Substitutions in an antibody Fv against a Bacteroidota carboxypeptidase regulatory-like domain-containing protein

Target sequence: MKFTGIKLAAITFAAAGLFAFNSLRSGSIKGTVSPAEGGVRAWAESSTDTLRAPVINGSYEITDAKPGSYKVIIEAKPPYKNAAKDGITVTDGQAADAGEIKLEK

Starting antibody: VH: EVKLVESGGDLVKPGGSLKLSCAASGFTFSDYAMSWVRQTPDKRLEWVATISSGGGNTYYPDSVKGRFTISRDNAKNTLYLQMSSLKSEDTAMYYCARGPEYIDTDFDYWGQGTTVTVSS VL: DIELTQSPSSLTVTAGEKVTMSCKSSQSLNFADDDIYYLTWYQQKPGQPPKLLIYWAEYRASGVPDRFTGSGSGRDFTLTISSVQAEDLAVYYCQNSLFYPLTFGAGTKLELK

Predicted complex (target, then binder):
């Protein structure tokens, strides 16, 4: 089951101090949508995760993205069609920029 | 014209296995998440499985998780459901359903269904 | 899991009457504060598969006649048929389209006198 971080909420192995990190830090995915009013949600799909964030004034930021390769999807309002962009790479602790996704009718 | 045609429904004994297929046409299959939804004899609808457009992510309710496997062959425009450890409560009409482009929320096209009966 | 409670379980009406039916969700179906609610309605005519009728609580799917209106917010949703026609004989299902598992109401059966 890969729906929410709620099922993954429990156990972090983060330790204060000098304990070495054996896990990669979560990053984020940000981007924009044009026209700004056309998008409702942004989705990020990897081989293991599906994440969602709202599109607000044509912008979004999807947080808690594990390092990996993602397809970014914009869920669009009529008359626009949903759109997707592959190849968005999140590296350890870094924000990935998906750039602008132009919605088409 | 969007078409979804299910096949493979049969009468099977409890504990048995069955593989359903759904042939898709009239749209770019690889752009759509696909699902199986079943309708039990009391006419209730139950979501059974979803697979992402590229096939990388699969989702199941607890009632079938570990027993059912959804898969797809985008080159053949075909969706599959492998069912194992079948139980009497799995008796239903099984529908192939298409979500909106790329996402897996609501089902805008449904096939005619294929019937699975699990009975001793 | 989201429970959807549909009422009434069945309705019998005369052609031309206005019909309303209810779907109540155990949780709010908004994702953000944007007045989009992820509640879907399906129509299933006898012997046919379900057909998408309404999405996001109030948006008609392509080809759906104007007599069908979805409304509601939060947890409380209504499907209205302004003047029922003979071809509207069906069972109407609501669906949670926000949270996995995707779940359906038990349906409201519409019959004509």
């Amino acid at each position: 089951m890969k729906f929410t971080g709620i099922k993954l909420a429990a156990i972090t192995f983060a330790a204060a101090g000098l304990f070495a990190f054996n896990s990669l830090r979560s990053g984020s995915i940000k981007g924009t949508v044009s026209p700004a009013e056309g998008g409702v949600r942004a989705w990020a799909e990897s081989s293991t995760d599906t994440l969602r964030a709202p599109v607000i004034n044509g912008s979004y930021e999807i947080t808690d993205a594990k390092p990996g390769s993602y397809k970014v999807i914009i869920e669009a309002k009529p008359p626009y069609k949903n759109a997707a962009k592959d190849g968005i790479t999140v590296t350890d602790g870094q924000a990935a920029d998906a750039g602008e996704i132009k919605l088409e009718k | 014209e969007v078409k979804l045609v299910e096949s493979g429904g049969d009468l099977v004994k409890p504990g048995g296995s069955l593989k359903l297929s759904c042939a898709a046409s009239g749209f770019t299959f690889s752009d759509y998440a696909m699902s199986w939804v079943r309708q039990t004899p009391d006419k209730r609808l139950e979501w059974v499985a979803t697979i992402s457009s590229g096939g990388g992510n699969t989702y199941y309710p607890d009632s079938v998780k570990g027993r059912f496997t959804i898969s797809r062959d985008n080159a053949k425009n075909t969706l599959y459901l492998q069912m194992s450890s079948l139980k009497s409560e799995d008796t239903a009409m099984y529908y192939c359903a298409r979500g909106p482009e790329y996402i897996d929320t609501d089902f805008d096209y449904w096939g005619q269904g294929t019937t699975v009966t699990v009975s001793s | 899991d989201i429970e959807l409670t549909q009422s009434p379980s069945s309705l019998t009406v005369t052609a031309g009457e206005k019909v309303t039916m209810s779907c109540k969700s155990s949780q709010s179906l908004n994702f953000a504060d944007d007045d989009i609610y992820y509640l879907t309605w399906y129509q299933q005519k006898p012997g046919q598969p379900p057909k998408l009728l309404i999405y996001w609580a109030e948006y008609r799917a392509s080809g759906v006649p104007d007599r069908f209106t979805g409304s509601g917010s939060g947890r409380d949703f209504t499907l209205t048929i302004s003047s029922v026609q003979a071809e509207d004989l069906a069972v109407y299902y609501c669906q949670n389209s926000l949270f996995y598992p995707l779940t359906f109401g038990a349906g409201t059966k519409l019959e004509l006198k």

The site lay across several target strands and their loops. The heavy-chain CDR-H3 rested on target W43, I73, E75 and N82 to A84, while CDR-H2 hydrogen-bonded to target S46 and T50. Light-chain loops covered target V40, R41, R52 to P54, E75, K77 and P78. Numbering here is sequential along each chain. All structures and binding effects below are computed estimates that would need testing at the bench.

1. D to P at heavy-chain position 104, placed in the starting design, shifted predicted binding favorably. In CDR-H3, the aspartate had only grazed target W43, whereas proline packed against it. A nonpolar ring probably suited the indole better than a carboxylate did, and may also have steadied the loop. This mutant became the incumbent, the best design so far and the basis for further substitutions.

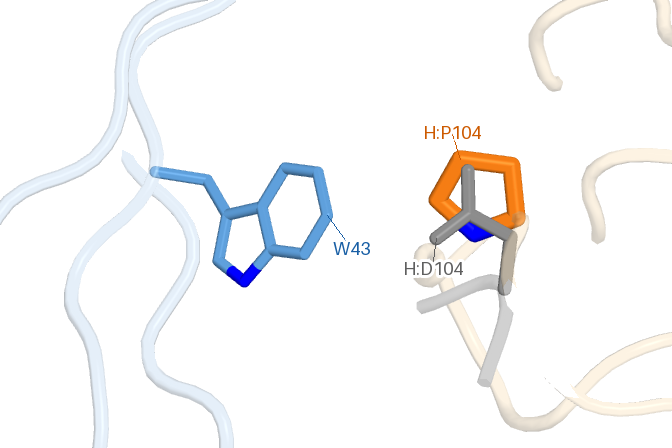
D to P at heavy-chain position 104, with the old side chain gray, the new one orange and target W43 blue. Each close-up shows one of several predicted models, with close polar atoms joined by dashes; only those that persist from model to model count as bonds in the text.

2. The mutant with G to E at heavy-chain position 56 was predicted to perform on a par with the incumbent. The CDR-H2 glycine had brushed target S47, and glutamate brought a negative charge near target E45. Any repulsion was apparently tolerable, but the substitution was not kept.

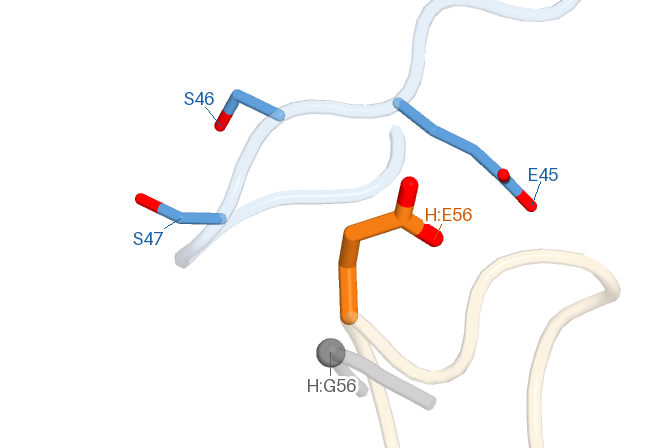
G to E at heavy-chain position 56, with target E45, S46 and S47.

3. F to Y at light-chain position 31 was flagged as probably looser in predicted binding than the incumbent. This CDR-L1 ring still lay against target R41, R52, A53 and P54, and tyrosine added hydrogen bonds to the backbone of R52 and A53. Elsewhere, heavy-chain N57 bonded to the target D49 backbone, and heavy-chain T105 left target W43. The new bonds may not have repaid the cost of stripping water from the hydroxyl.

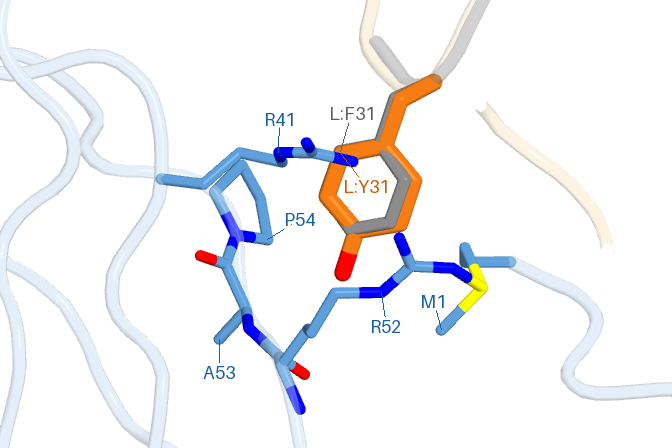
F to Y at light-chain position 31, with target R41 and R52 to P54, the old binder overlaid on the new pose.

4. The computed effect on affinity of I to P at heavy-chain position 103 was strongly detrimental. Isoleucine had packed against target W43 and E75; proline retained only E75. Heavy-chain E101 lost its backbone hydrogen bond to target N82, forming a salt bridge with target K71 while nearing the like-charged E45. Heavy-chain Y102 came away from target N82 and A83. Proline here probably distorted CDR-H3 as well as giving up nonpolar contact.

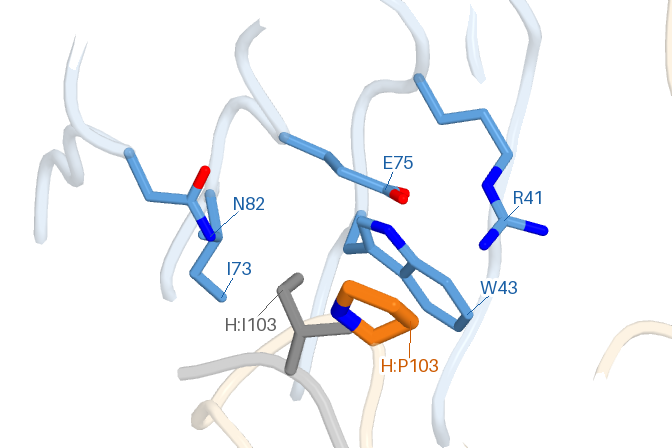
I to P at heavy-chain position 103, with target W43, E75 and N82.

5. With E to R at heavy-chain position 101 in place, predicted binding stayed level, and the incumbent stood. Both residues hydrogen-bonded to target N82 through their own backbone, which may explain why reversing the side-chain charge mattered so little. Heavy-chain N57 also gained a bond to the target D49 backbone, without evident benefit.

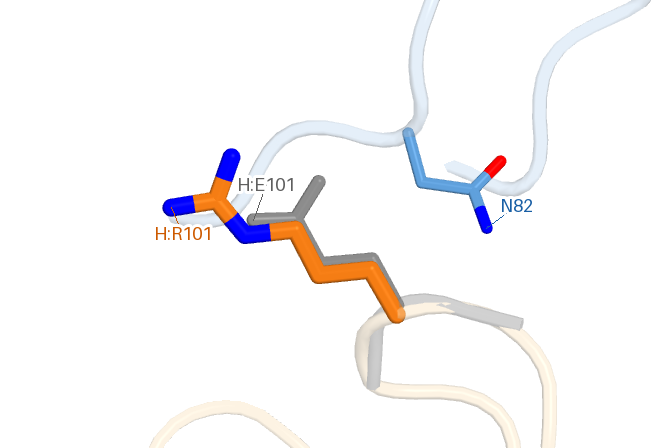
E to R at heavy-chain position 101, with target N82.

6. In the modelled complex, S to R at heavy-chain position 53 was an affinity-reducing change. The CDR-H2 serine had scarcely reached target K71. Arginine formed a salt bridge with target E45 but also pressed against K71, bringing positive charges together. That repulsion plausibly outweighed both the bridge and the contacts gained by heavy-chain N57 and light-chain W56.

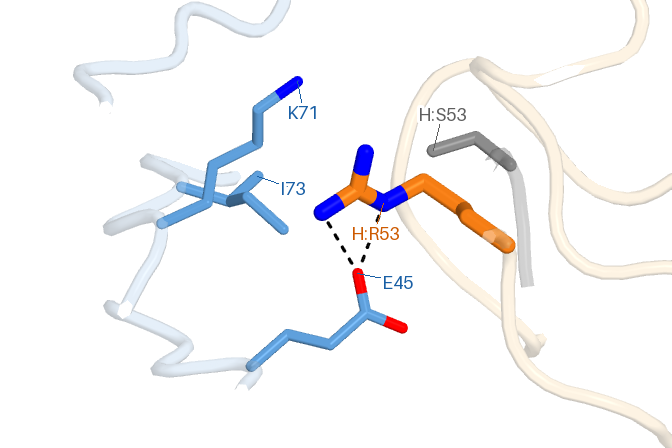
S to R at heavy-chain position 53, with target E45, K71 and I73.

7. A to V at light-chain position 32, placed in the incumbent, shifted predicted binding unfavorably. The CDR-L1 alanine had nestled against target F3 and P54, but valine kept only a glancing contact with P54. The branched side chain may have been too bulky to settle where a methyl group had fitted.

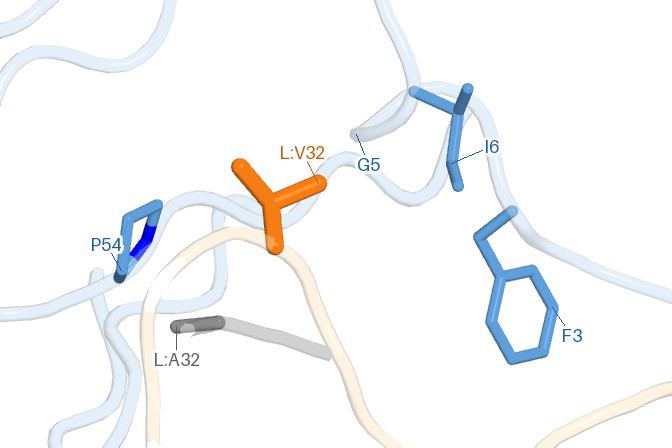
A to V at light-chain position 32, with target F3 and P54.

8. The mutant with F to S at light-chain position 99 was predicted to perform about as well as the incumbent, and was not retained. The CDR-L3 phenylalanine had made no lasting contact, and serine merely skimmed target R52. The ring therefore seemed to contribute little to the interface.

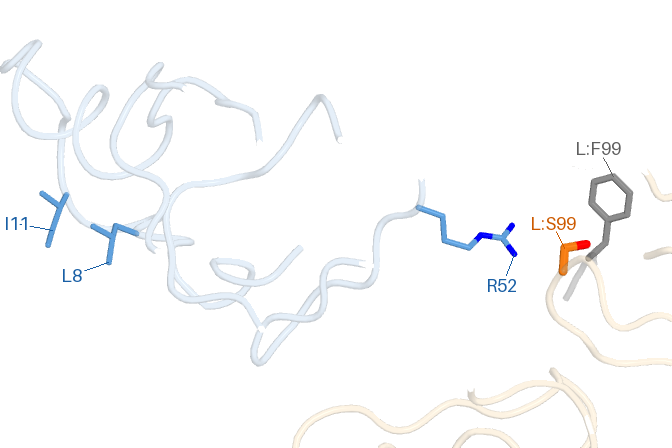
F to S at light-chain position 99, with target L8, I11 and R52.

9. F to N at light-chain position 31 was flagged as far looser in predicted binding than the incumbent. Broad packing across target R41, R52, A53 and P54 dwindled to faint contact with the arginines. Heavy-chain N57 and T105 changed contacts as they had with tyrosine, so the larger penalty probably reflected the missing ring, whose flat surface a small polar amide could not replace.

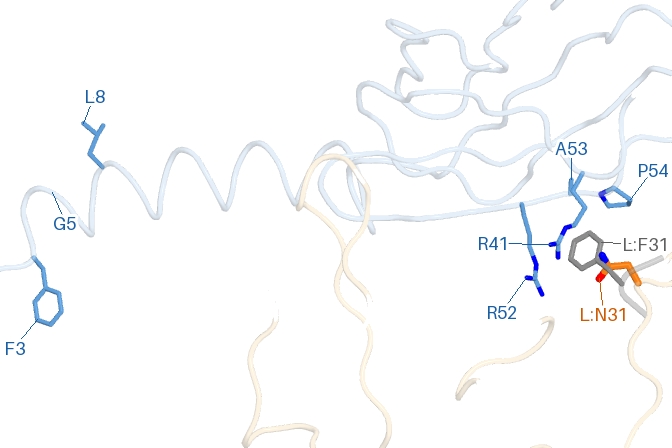
F to N at light-chain position 31, with target R41 and R52 to P54.

10. No effect on affinity was expected from T to R at heavy-chain position 58. Neither residue engaged the target consistently from this CDR-H2 position, so the added charge presumably had no partner. The incumbent was unchanged.

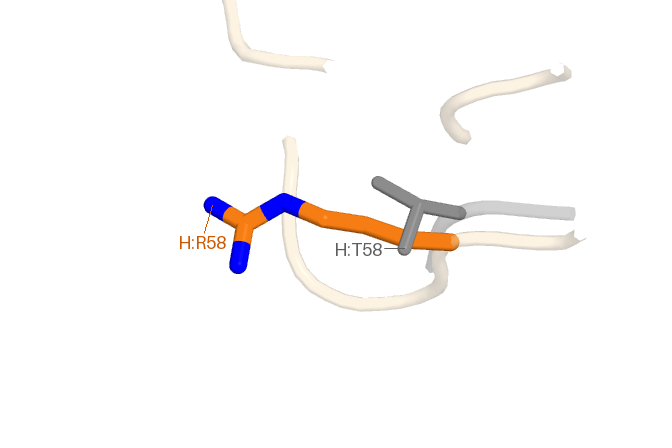
T to R at heavy-chain position 58, with no target residue near enough to draw.

11. With G to F at heavy-chain position 55 in place, predicted binding rose. Glycine had offered no stable contact, whereas phenylalanine lay across target E45, S46 and S47. Heavy-chain S52 and N57 gained hydrogen bonds to target E45, and heavy-chain Y102 reached target K71. The ring appeared to cover unused surface and seat CDR-H2 more closely. This mutant, still carrying heavy-chain P104, became the incumbent.

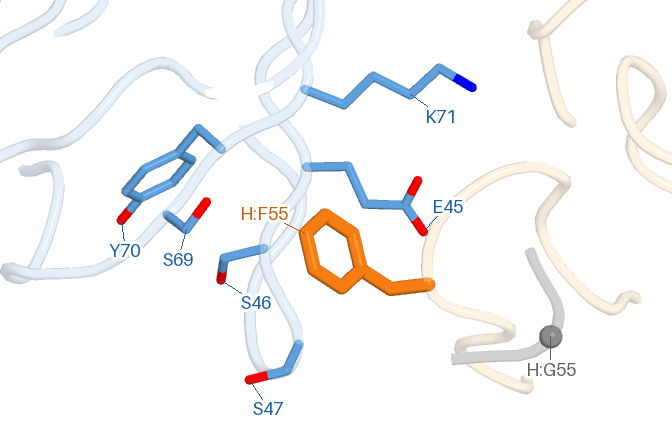
G to F at heavy-chain position 55, with target E45 to S47, the old binder overlaid on the new pose.

12. The mutant with I to F at heavy-chain position 103 was predicted to perform worse than the incumbent. Phenylalanine held on to target W43 but lost E75, the reverse of proline. Isoleucine's branched shape seemed better able to meet both at once.

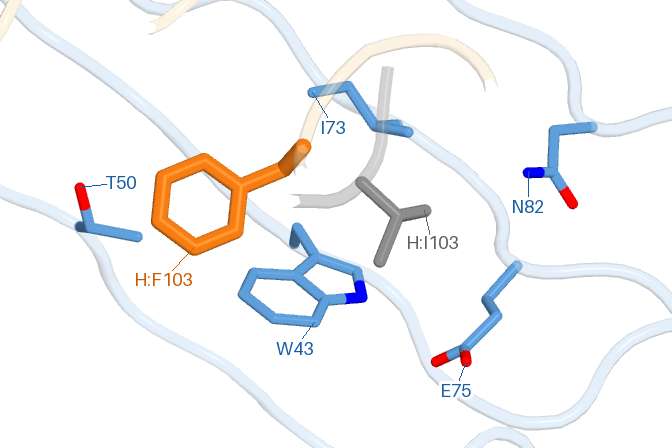
I to F at heavy-chain position 103, with target W43, I73 and E75.

13. Y to W at heavy-chain position 102 was flagged as probably indistinguishable from the incumbent in predicted binding. Tryptophan preserved packing with target K71, I73, N82 and A84 but not A83, and heavy-chain T105 slipped off target W43. This patch apparently accepted either aromatic side chain, and tyrosine stayed.

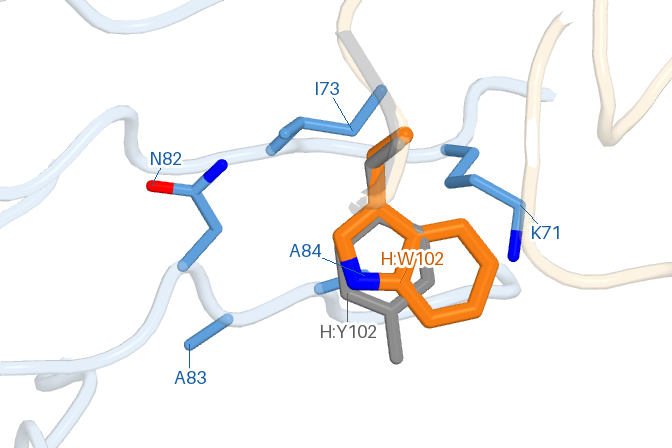
Y to W at heavy-chain position 102, with target K71, I73 and N82 to A84.

14. The expected effect on affinity of Y to L at light-chain position 38 was negligible. In CDR-L1, leucine gave up tyrosine's hydrogen bond to target R41 while still packing against it, and heavy-chain T105 again lost target W43. Neither lost contact seemed essential, though the incumbent was kept.

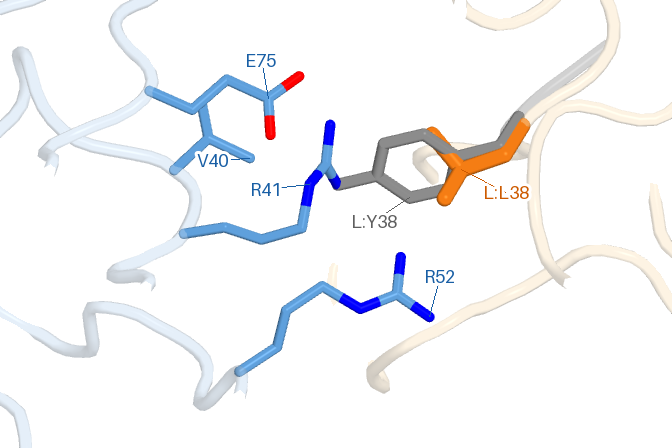
Y to L at light-chain position 38, with target V40, R41, R52 and E75.

15. In the modelled complex, Y to R at light-chain position 38 was an affinity-reducing change. Packing with target R41 persisted, but a nearby like charge replaced the hydrogen bond. New packing of heavy-chain F55 on target Y70 and light-chain F99 on target R52 did not compensate. Heavy-chain T105 left target W43, as it had harmlessly with leucine, so repulsion was the likelier cause.

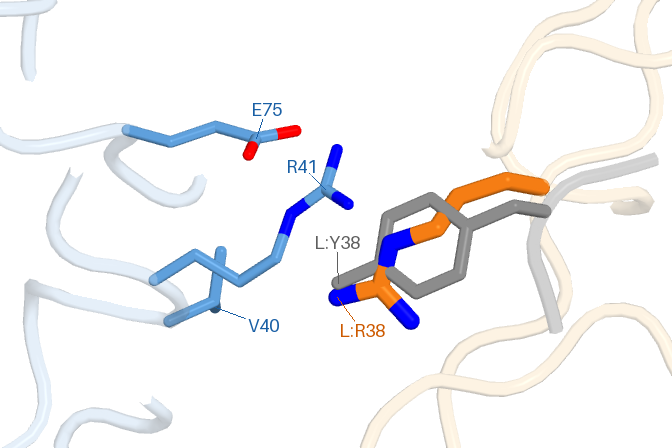
Y to R at light-chain position 38, with target V40, R41 and E75.

The best design was mutant 11, combining D to P at heavy-chain position 104 with G to F at heavy-chain position 55. It was predicted to bind far better than the start, with a confidently modelled interface.

Final antibody: VH: EVKLVESGGDLVKPGGSLKLSCAASGFTFSDYAMSWVRQTPDKRLEWVATISSGFGNTYYPDSVKGRFTISRDNAKNTLYLQMSSLKSEDTAMYYCARGPEYIPTDFDYWGQGTTVTVSS VL: DIELTQSPSSLTVTAGEKVTMSCKSSQSLNFADDDIYYLTWYQQKPGQPPKLLIYWAEYRASGVPDRFTGSGSGRDFTLTISSVQAEDLAVYYCQNSLFYPLTFGAGTKLELK

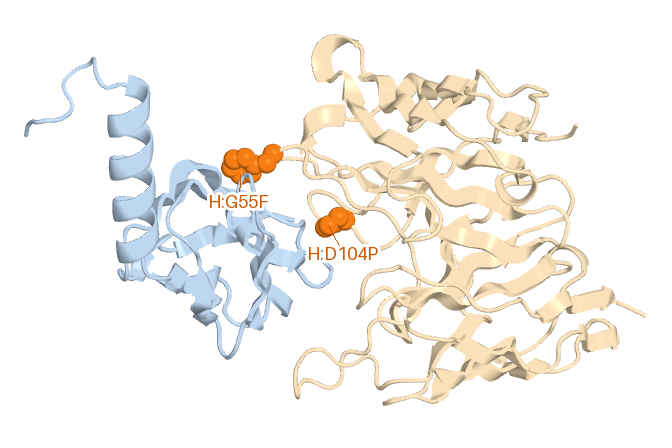
The final complex, with the target pale blue, the antibody pale orange and heavy-chain F55 and P104 as orange spheres.

Against this target, the predictions favored well-fitted nonpolar side chains. On the heavy chain, they favored isoleucine at 103 spanning target W43 and E75, proline at 104 against W43, and tyrosine or tryptophan at 102 over target I73 and its neighbors. Phenylalanine at heavy-chain 55 covered target E45 to S47, with heavy-chain S52 and N57 supplying hydrogen bonds to E45. On the light chain, they favored phenylalanine at 31 across target R41 and R52 to P54, a small alanine at 32, and an uncharged packing residue, tyrosine or leucine, at 38.

The predictions disfavored positive charge beside target R41 or K71, polar groups at light-chain 31, added bulk at light-chain 32, and proline or phenylalanine at heavy-chain 103. An extra hydrogen bond or salt bridge was not in itself a sign of better predicted binding.